# Side-chain replacements in a minibinder against a Parabacteroides DUF5640 protein

The surface covered by the binder was a stretch of β-strands and adjoining loops on a DUF5640 domain-containing protein from Parabacteroides, with both aromatic and charged side chains. The binder was a 76-residue miniprotein that laid two helices across it.

Target sequence: MNFNNNMKQVLHILLTLLLLFTFSCNDDNVNNDNNSILIGSWGEQFPADEFFELTFYNDDTGVMTVYYNEGKKKSPDPFTYSFDKNTMRLVIVFDSDPEPPIVYDVKVSEGWLKLDCISGDFEDFSMYKIK

Starting binder sequence: SLAEIKRVEKEIEEDKEEKADINRSATASIEEAEASGKKSEENIELRKEEKRKLLHKAAKKIERKQRRLAKLKAAL

The predicted pose of the binder on its target:
Amino acid sequence: MNFNNNMKQVLHILLTLLLLFTFSCNDDNVNNDNNSILIGSWGEQFPADEFFELTFYNDDTGVMTVYYNEGKKKSPDPFTYSFDKNTMRLVIVFDSDPEPPIVYDVKVSEGWLKLDCISGDFEDFSMYKIK
Amino acid sequence: SLAEIKRVEKEIEEDKEEKADINRSATASIEEAEASGKKSEENIELRKEEKRKLLHKAAKKIERKQRRLAKLKAAL
Repeated sequence: MNFNNNMKQVLHILLTLLLLFTFSCNDDNVNNDNNSILIGSWGEQFPADEFFELTFYNDDTGVMTVYYNEGKKKSPDPFTYSFDKNTMRLVIVFDSDPEPPIVYDVKVSEGWLKLDCISGDFEDFSMYKIK
Repeated sequence: SLAEIKRVEKEIEEDKEEKADINRSATASIEEAEASGKKSEENIELRKEEKRKLLHKAAKKIERKQRRLAKLKAAL
């Protein structure tokens, strides 16, 4: 009947989310806003994308997972990270291989993530958002 | 210390075994796709590129630890 009611509902939901986000900005969760462009999982396209997965959590930890043997095996490498959205610099420290830290230049656009290793001598990544 | 040197040497051997396992599984996947005749040329090339990326990452992991090992030995 009236699509205007649906649009008003969407606007109320968005405004409610904005209000909740504003309340979060008044507490100690500034890291979530700084890291927000990275949060989630990134990978290559299926089925080939099942070989690499990067997941960034909102607690400064993440996991780099290699899937192989037709997905029957996975090799997770947990890490901690620090990201500065003003410089677009990401530092990753793998738990199992902490020295030297790995430093990336980050580029992000519309669900695309590019990590170019500038220090620590590690792999570059070009991935898209999974979720 | 000698204990740290031995630990890093063991970790390097474990990483080499993982790289070999990745190499065997990725190679088998490509050979199966080629033999089936059901995968496009583009799909097969994508699998080959992903194999190269997986092995490159595994090699970088080993190389970083080998450089750390060399520094530990030089400090003796």

All structures and binding effects described here were computed, and none was measured. Each round compared one replacement with the parent, meaning the best design up to that point.

## The basic face of helix 2 and the helix 1 contact

Round 1 tested R64→G, and predicted binding deteriorated sharply versus the parent. In helix 2, the arginine had formed a salt bridge with target D97, hydrogen-bonded to the target backbone at D97, P100 and G120, and rested against target I102 and F122. Glycine has no side chain to do this and tends to loosen helices, either of which may explain why the variant could not be placed reliably.

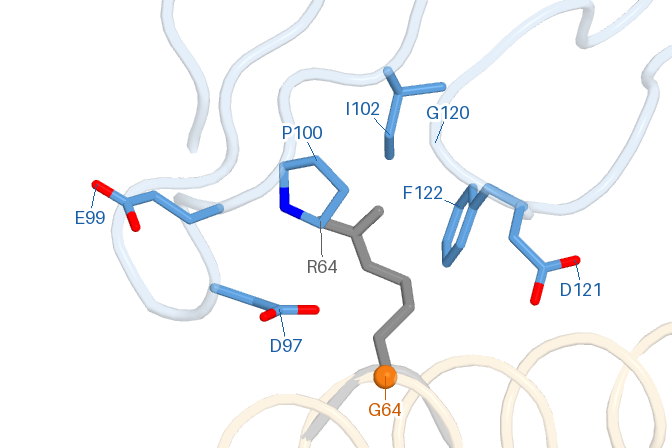
R64→G laid onto the parent's pose, with the old side chain in gray, the new residue in orange and target residues, including D97, P100 and F122, in blue. Here and below, any dashes link polar atoms that lie close in one sampled model; the description keeps to bonds found in a majority of the models.

In round 2, K60→R presumably made the binder far inferior to the parent. The helix 2 lysine had paired with target D121 and lain against target F122, whereas the variant had no dependable bound model. Because arginine keeps the positive charge, these contacts did not explain the loss.

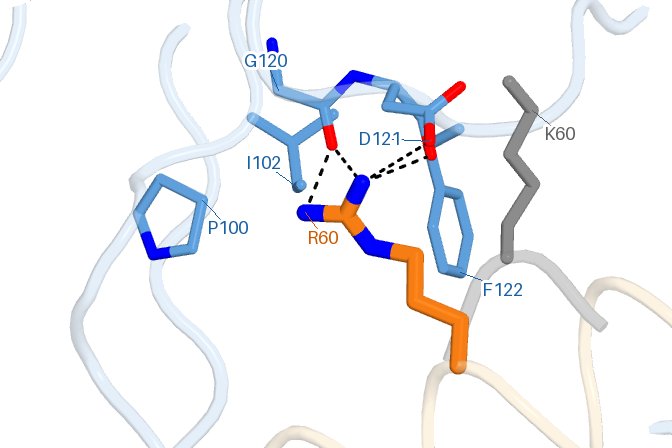
K60→R beside target G120, D121 and F122.

Following R64→P in round 3, the binder was predicted to bind much more weakly, and its position on the target was uncertain. Like glycine, proline could not supply the arginine's salt bridge or hydrogen bonds. It also lacks the backbone amide hydrogen that a helix uses, so distortion of helix 2 may have added to the cost.

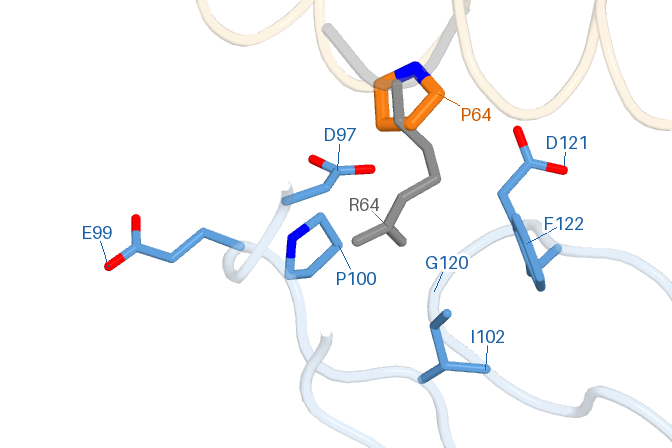
R64→P laid onto the parent's pose, near target D97, P100 and F122.

Variant I22→A, in round 4, showed a large loss in computed affinity. The isoleucine had packed from helix 1 against the ring of target Y68. No convincing complex emerged with alanine, whose methyl group was probably too short to maintain that nonpolar contact.

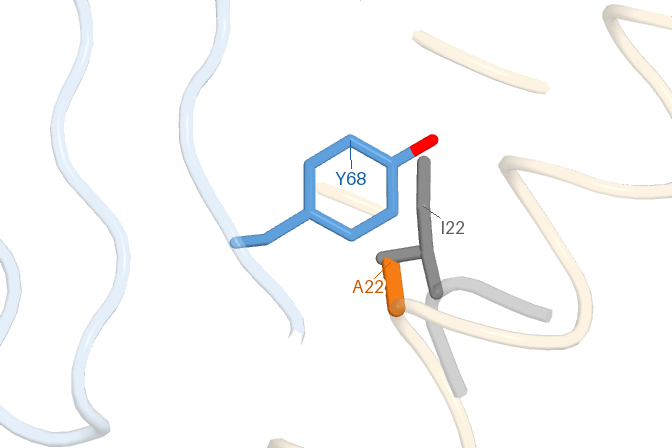
I22→A opposite target Y68.

Round 5 introduced K53→Q, and modelled binding fell far below that of the parent. This helix 2 lysine had formed a salt bridge with target E44 while leaning on target F52. The variant gave no trustworthy pose, but glutamine is neutral, so the missing charge pair was a plausible cause. The starting design remained the parent.

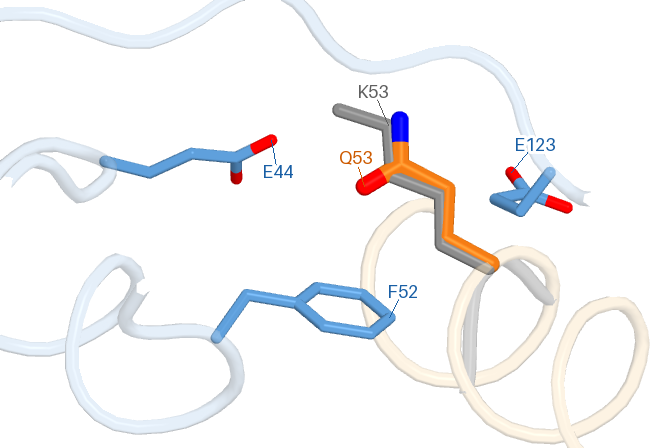
K53→Q laid onto the parent's pose, with target E44, F52 and E123.

## Helix 2 along the strands and loops

In round 6, K57→I made the binder far superior in predicted binding, and the variant became the parent. The lysine had lain against target F52, F122 and E123 without forming a salt bridge. Isoleucine kept those neighbors and also reached target F125. A branched hydrocarbon probably suited this cluster of rings better than a charged amine, which is costly to withdraw from water.

Contacts on helix 1 shifted too. Binder E18 settled against target Y68 and S75, binder S25 traded its contact with target N69 for a hydrogen bond to target E50, and binder D21 lost its hydrogen bond to target Y68. Binder E32 no longer sat near the like charge of target E70.

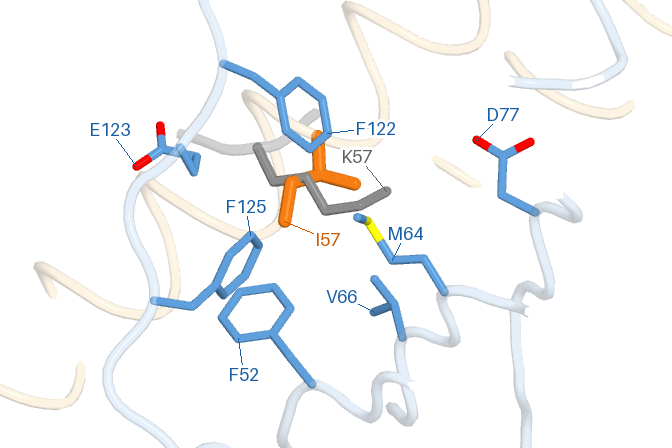
K57→I among target F52, F122, E123 and F125.

Following K65→L in round 7, the binder was expected to bind about as strongly as before, and the parent was retained. In the current complex the lysine touched target S96, and leucine did the same. The charge at this position appeared to contribute little.

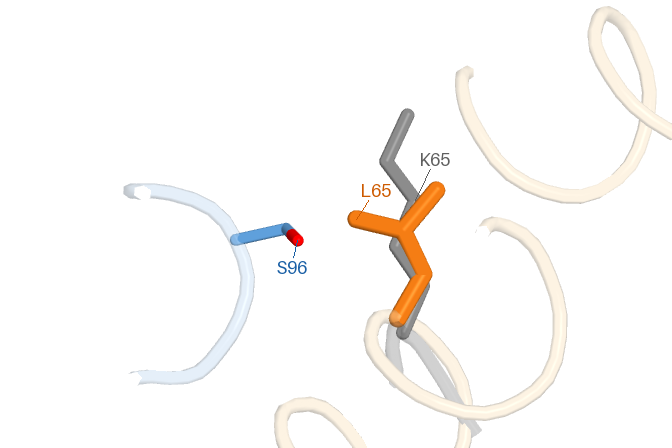
K65→L next to target S96.

Variant R64→F, in round 8, suffered a large loss in predicted affinity. In this parent the arginine had a salt bridge to target D77, a hydrogen bond to target S96 and contact with target F94. With phenylalanine, no reliable binding arrangement was found. Together with the glycine and proline results, this suggested that the site depended on arginine's charge and hydrogen bonding, for which bulk was no substitute.

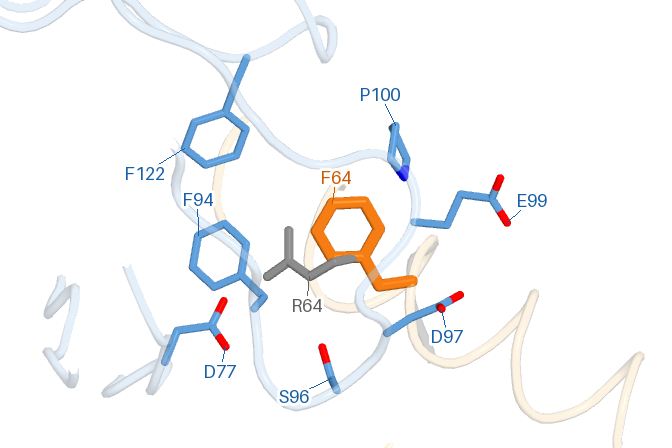
R64→F laid onto the parent's pose, near target D77, F94 and S96.

Round 9 tested E50→F, and computed binding improved over the parent. The binder's glutamate had touched only target F46. Phenylalanine kept that contact and extended across target E50, F51, F52, V66 and Y68, so the gain probably came from fitting a ring into a largely aromatic patch and removing an acid from an acidic neighborhood. On helix 1, binder D21 regained its hydrogen bond to target Y68, although it and binder E18 stopped packing on that ring. The new parent carried E50→F/K57→I.

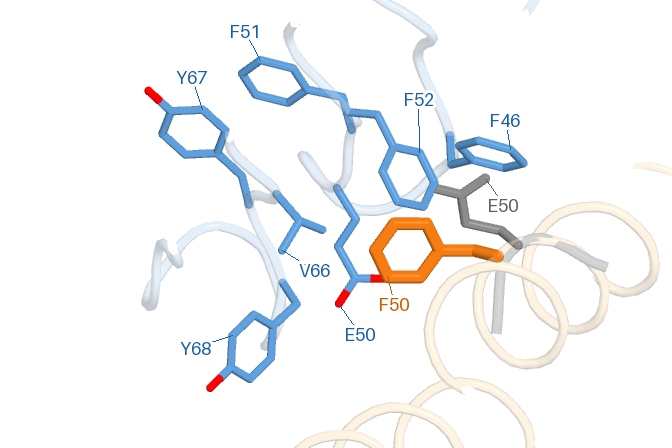
Binder E50→F against target F46, F51, F52, V66 and Y68.

In round 10, L54→M presumably left the binder on par with the parent, and it was not carried forward. Both side chains reached from helix 2 to target F52, V66 and Y68, as might be expected of nonpolar residues of similar size. Elsewhere, binder S25 gained a hydrogen bond to the backbone of target N69, while binder K61 and R64 lost salt bridges to target D77 and D97, respectively.

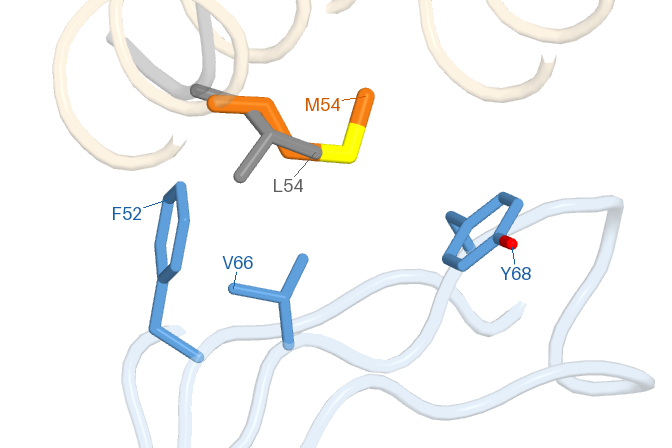
L54→M facing target F52, V66 and Y68.

## The aromatic patch and its rim

Following N43→M in round 11, the binder was predicted to bind far more weakly. The helix 2 asparagine had rested on target P47, but methionine made no lasting contact. Binder L46 also lost its contact with target P47, and binder E49 with target F46. The longer side chain may have unseated this part of the helix, despite a few new contacts on helix 1.

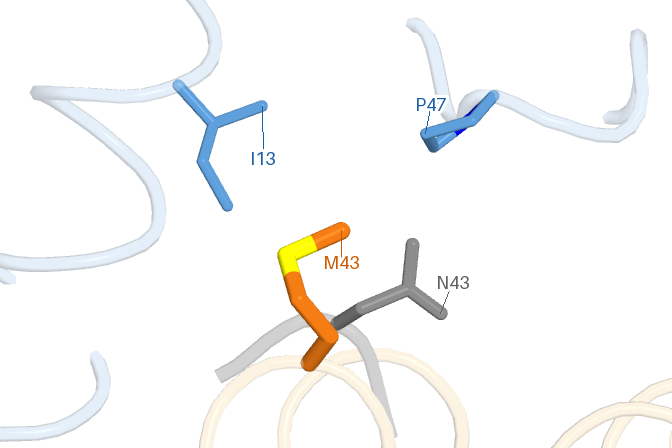
N43→M with the parent laid onto the new pose, showing target I13 and P47.

Variant R52→K, in round 12, showed a loss in modelled affinity. The arginine on helix 2 had formed a salt bridge with target E123, whereas lysine found no stable partner. Its shorter reach and single amine were probably less suited to that pairing. New polar contacts from binder S29 and R47 to target E70 evidently did not compensate.

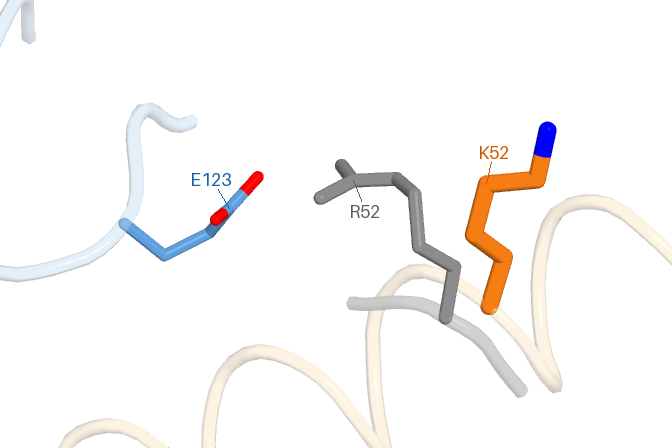
R52→K near target E123.

Round 13 introduced S25→Y, and predicted binding deteriorated versus the parent. The helix 1 serine had touched target N69, and tyrosine spread onto target Y68 and K73 as well. However, binder D21 lost both its hydrogen bond to target Y68 and its salt bridge to target K73. The large ring seemed to gain its packing by displacing more useful polar interactions.

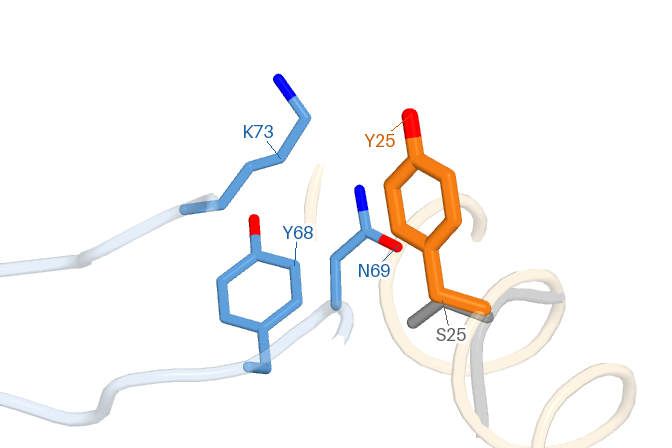
S25→Y beside target Y68, N69 and K73.

In round 14, F50→R made the binder inferior to the parent in computed binding. Arginine still lay against target F46, E50 and F51, but gave up target F52, V66 and Y68 and formed no salt bridge in return. As with the original glutamate, a flexible charged side chain apparently covered this patch less well than phenylalanine. The parent remained E50→F/K57→I.

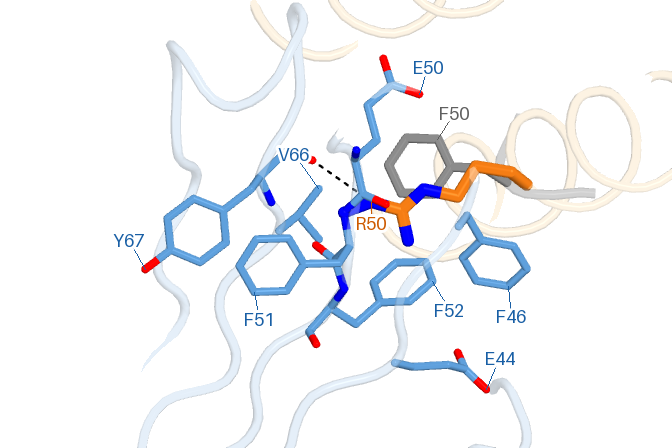
Binder F50→R with target F46, E50, F51, F52 and V66.

## The acidic edge of the site

Following K60→R in round 15, the binder was expected to bind about as strongly as before, and lysine was kept. Arginine preserved the salt bridge to target D121 and the packing on target D121 and F122, and added a hydrogen bond to the backbone of that aspartate. The same replacement had been very costly in round 2. One possible reading was that binder F50 and I57 now anchored the complex well enough to tolerate it.

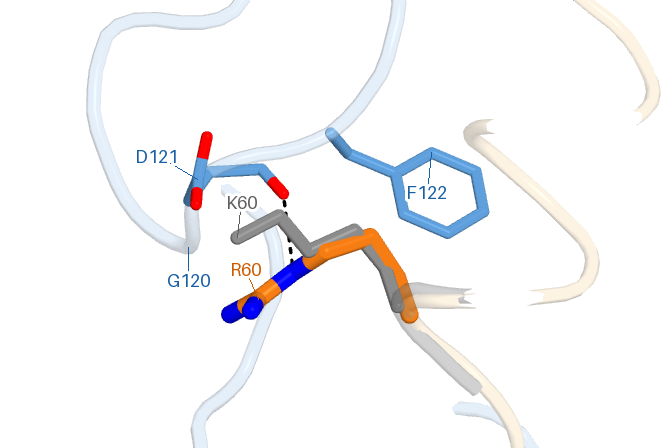
K60→R alongside target G120, D121 and F122.

Variant K61→R, in round 16, showed essentially no change in predicted affinity and was not adopted. The helix 2 lysine had paired with target D77, and arginine bridged to both target D77 and D97. The added pairing may have been worth little because the attraction between surface charges is largely offset by the water they must shed.

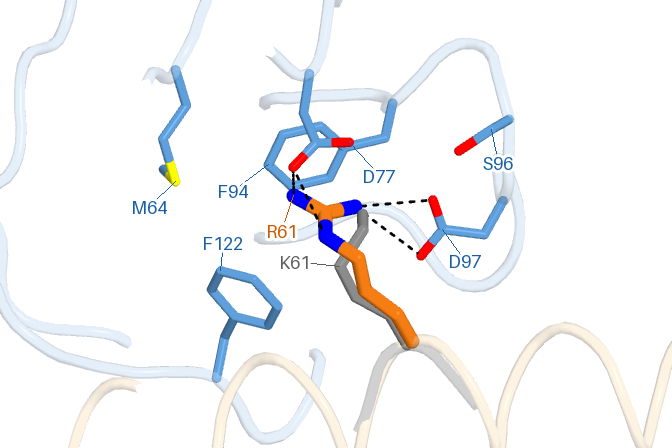
K61→R near target D77, F94 and D97.

## The binder's N-terminus and the middle of helix 2

In round 17, L2→E presumably left the binder on par with the parent, which was retained. Neither side chain made a persistent contact with the target from the start of helix 1, consistent with a position outside the interface.

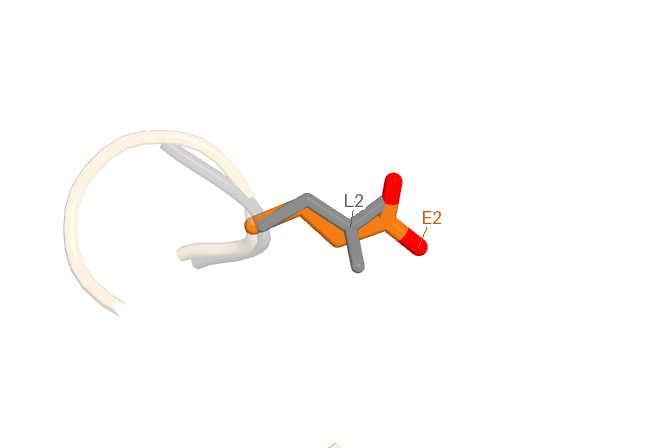
L2→E with the parent laid onto the new pose and no target residue close enough to be drawn.

Following L54→A in round 18, the binder was predicted to bind more strongly, and the replacement was kept. Leucine had touched target F52, V66 and Y68, whereas alanine touched only target F52. At the same time, binder I57 reached target V66, binder D21 packed on target Y68 and binder E18 on target S75, although binder K61 and R64 lost their respective salt bridges to target D77 and D97. Since methionine had behaved like leucine, a smaller side chain may have let the surrounding residues settle closer to the strands.

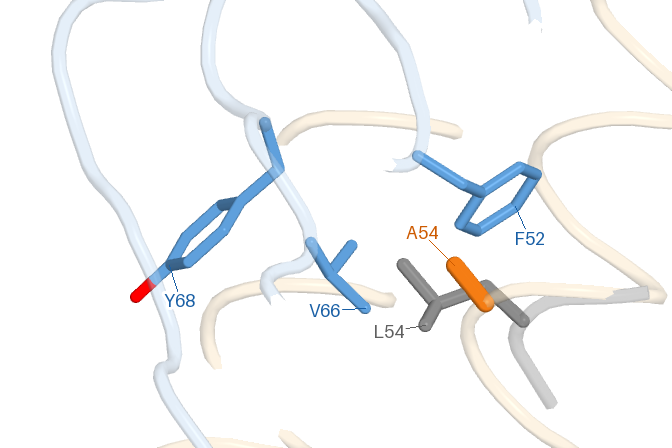
L54→A facing target F52, V66 and Y68.

## The interface as a whole

The highest-ranked design was E50→F/L54→A/K57→I, with predicted binding far better than that of the starting design and a confidently modelled interface.

Final binder sequence: SLAEIKRVEKEIEEDKEEKADINRSATASIEEAEASGKKSEENIELRKEFKRKALHIAAKKIERKQRRLAKLKAAL

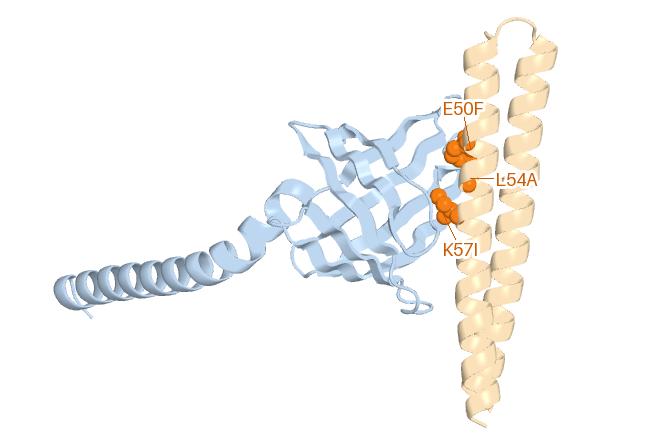
The final complex, with the target in pale blue, the binder in pale orange and the side chains of E50→F/L54→A/K57→I as orange spheres.

The predictions favored a nonpolar center on helix 2. This meant an aromatic ring at binder position 50 for the patch around target F46, F52 and Y68, a branched hydrophobic residue at position 57 for target F52, F122 and F125, and a small residue between them at position 54. On helix 1, they favored isoleucine over alanine at position 22, against target Y68.

Around that center, they favored positive charges facing the target's acids. Binder R64 tolerated none of the replacements tried, and in the final model it engaged target D77, F94 and S96. Binder K53 paired with target E44, binder R52 with target E123 and binder K60 with target D121. Lysine was the safer choice at position 60, since arginine was tolerated in only one of the two parents tested. Binder positions 2, 61 and 65 were indifferent to the replacements examined.

The predictions argued against charged side chains at binder positions 50 and 57, against giving up arginine at 52 or 64 or the charge at 53, and against enlarging the rim residues S25 and N43 to tyrosine and methionine, respectively. Added bulk was favored where it covered the target's aromatic patch from position 50, while compact side chains fared better where neighboring residues appeared to need room.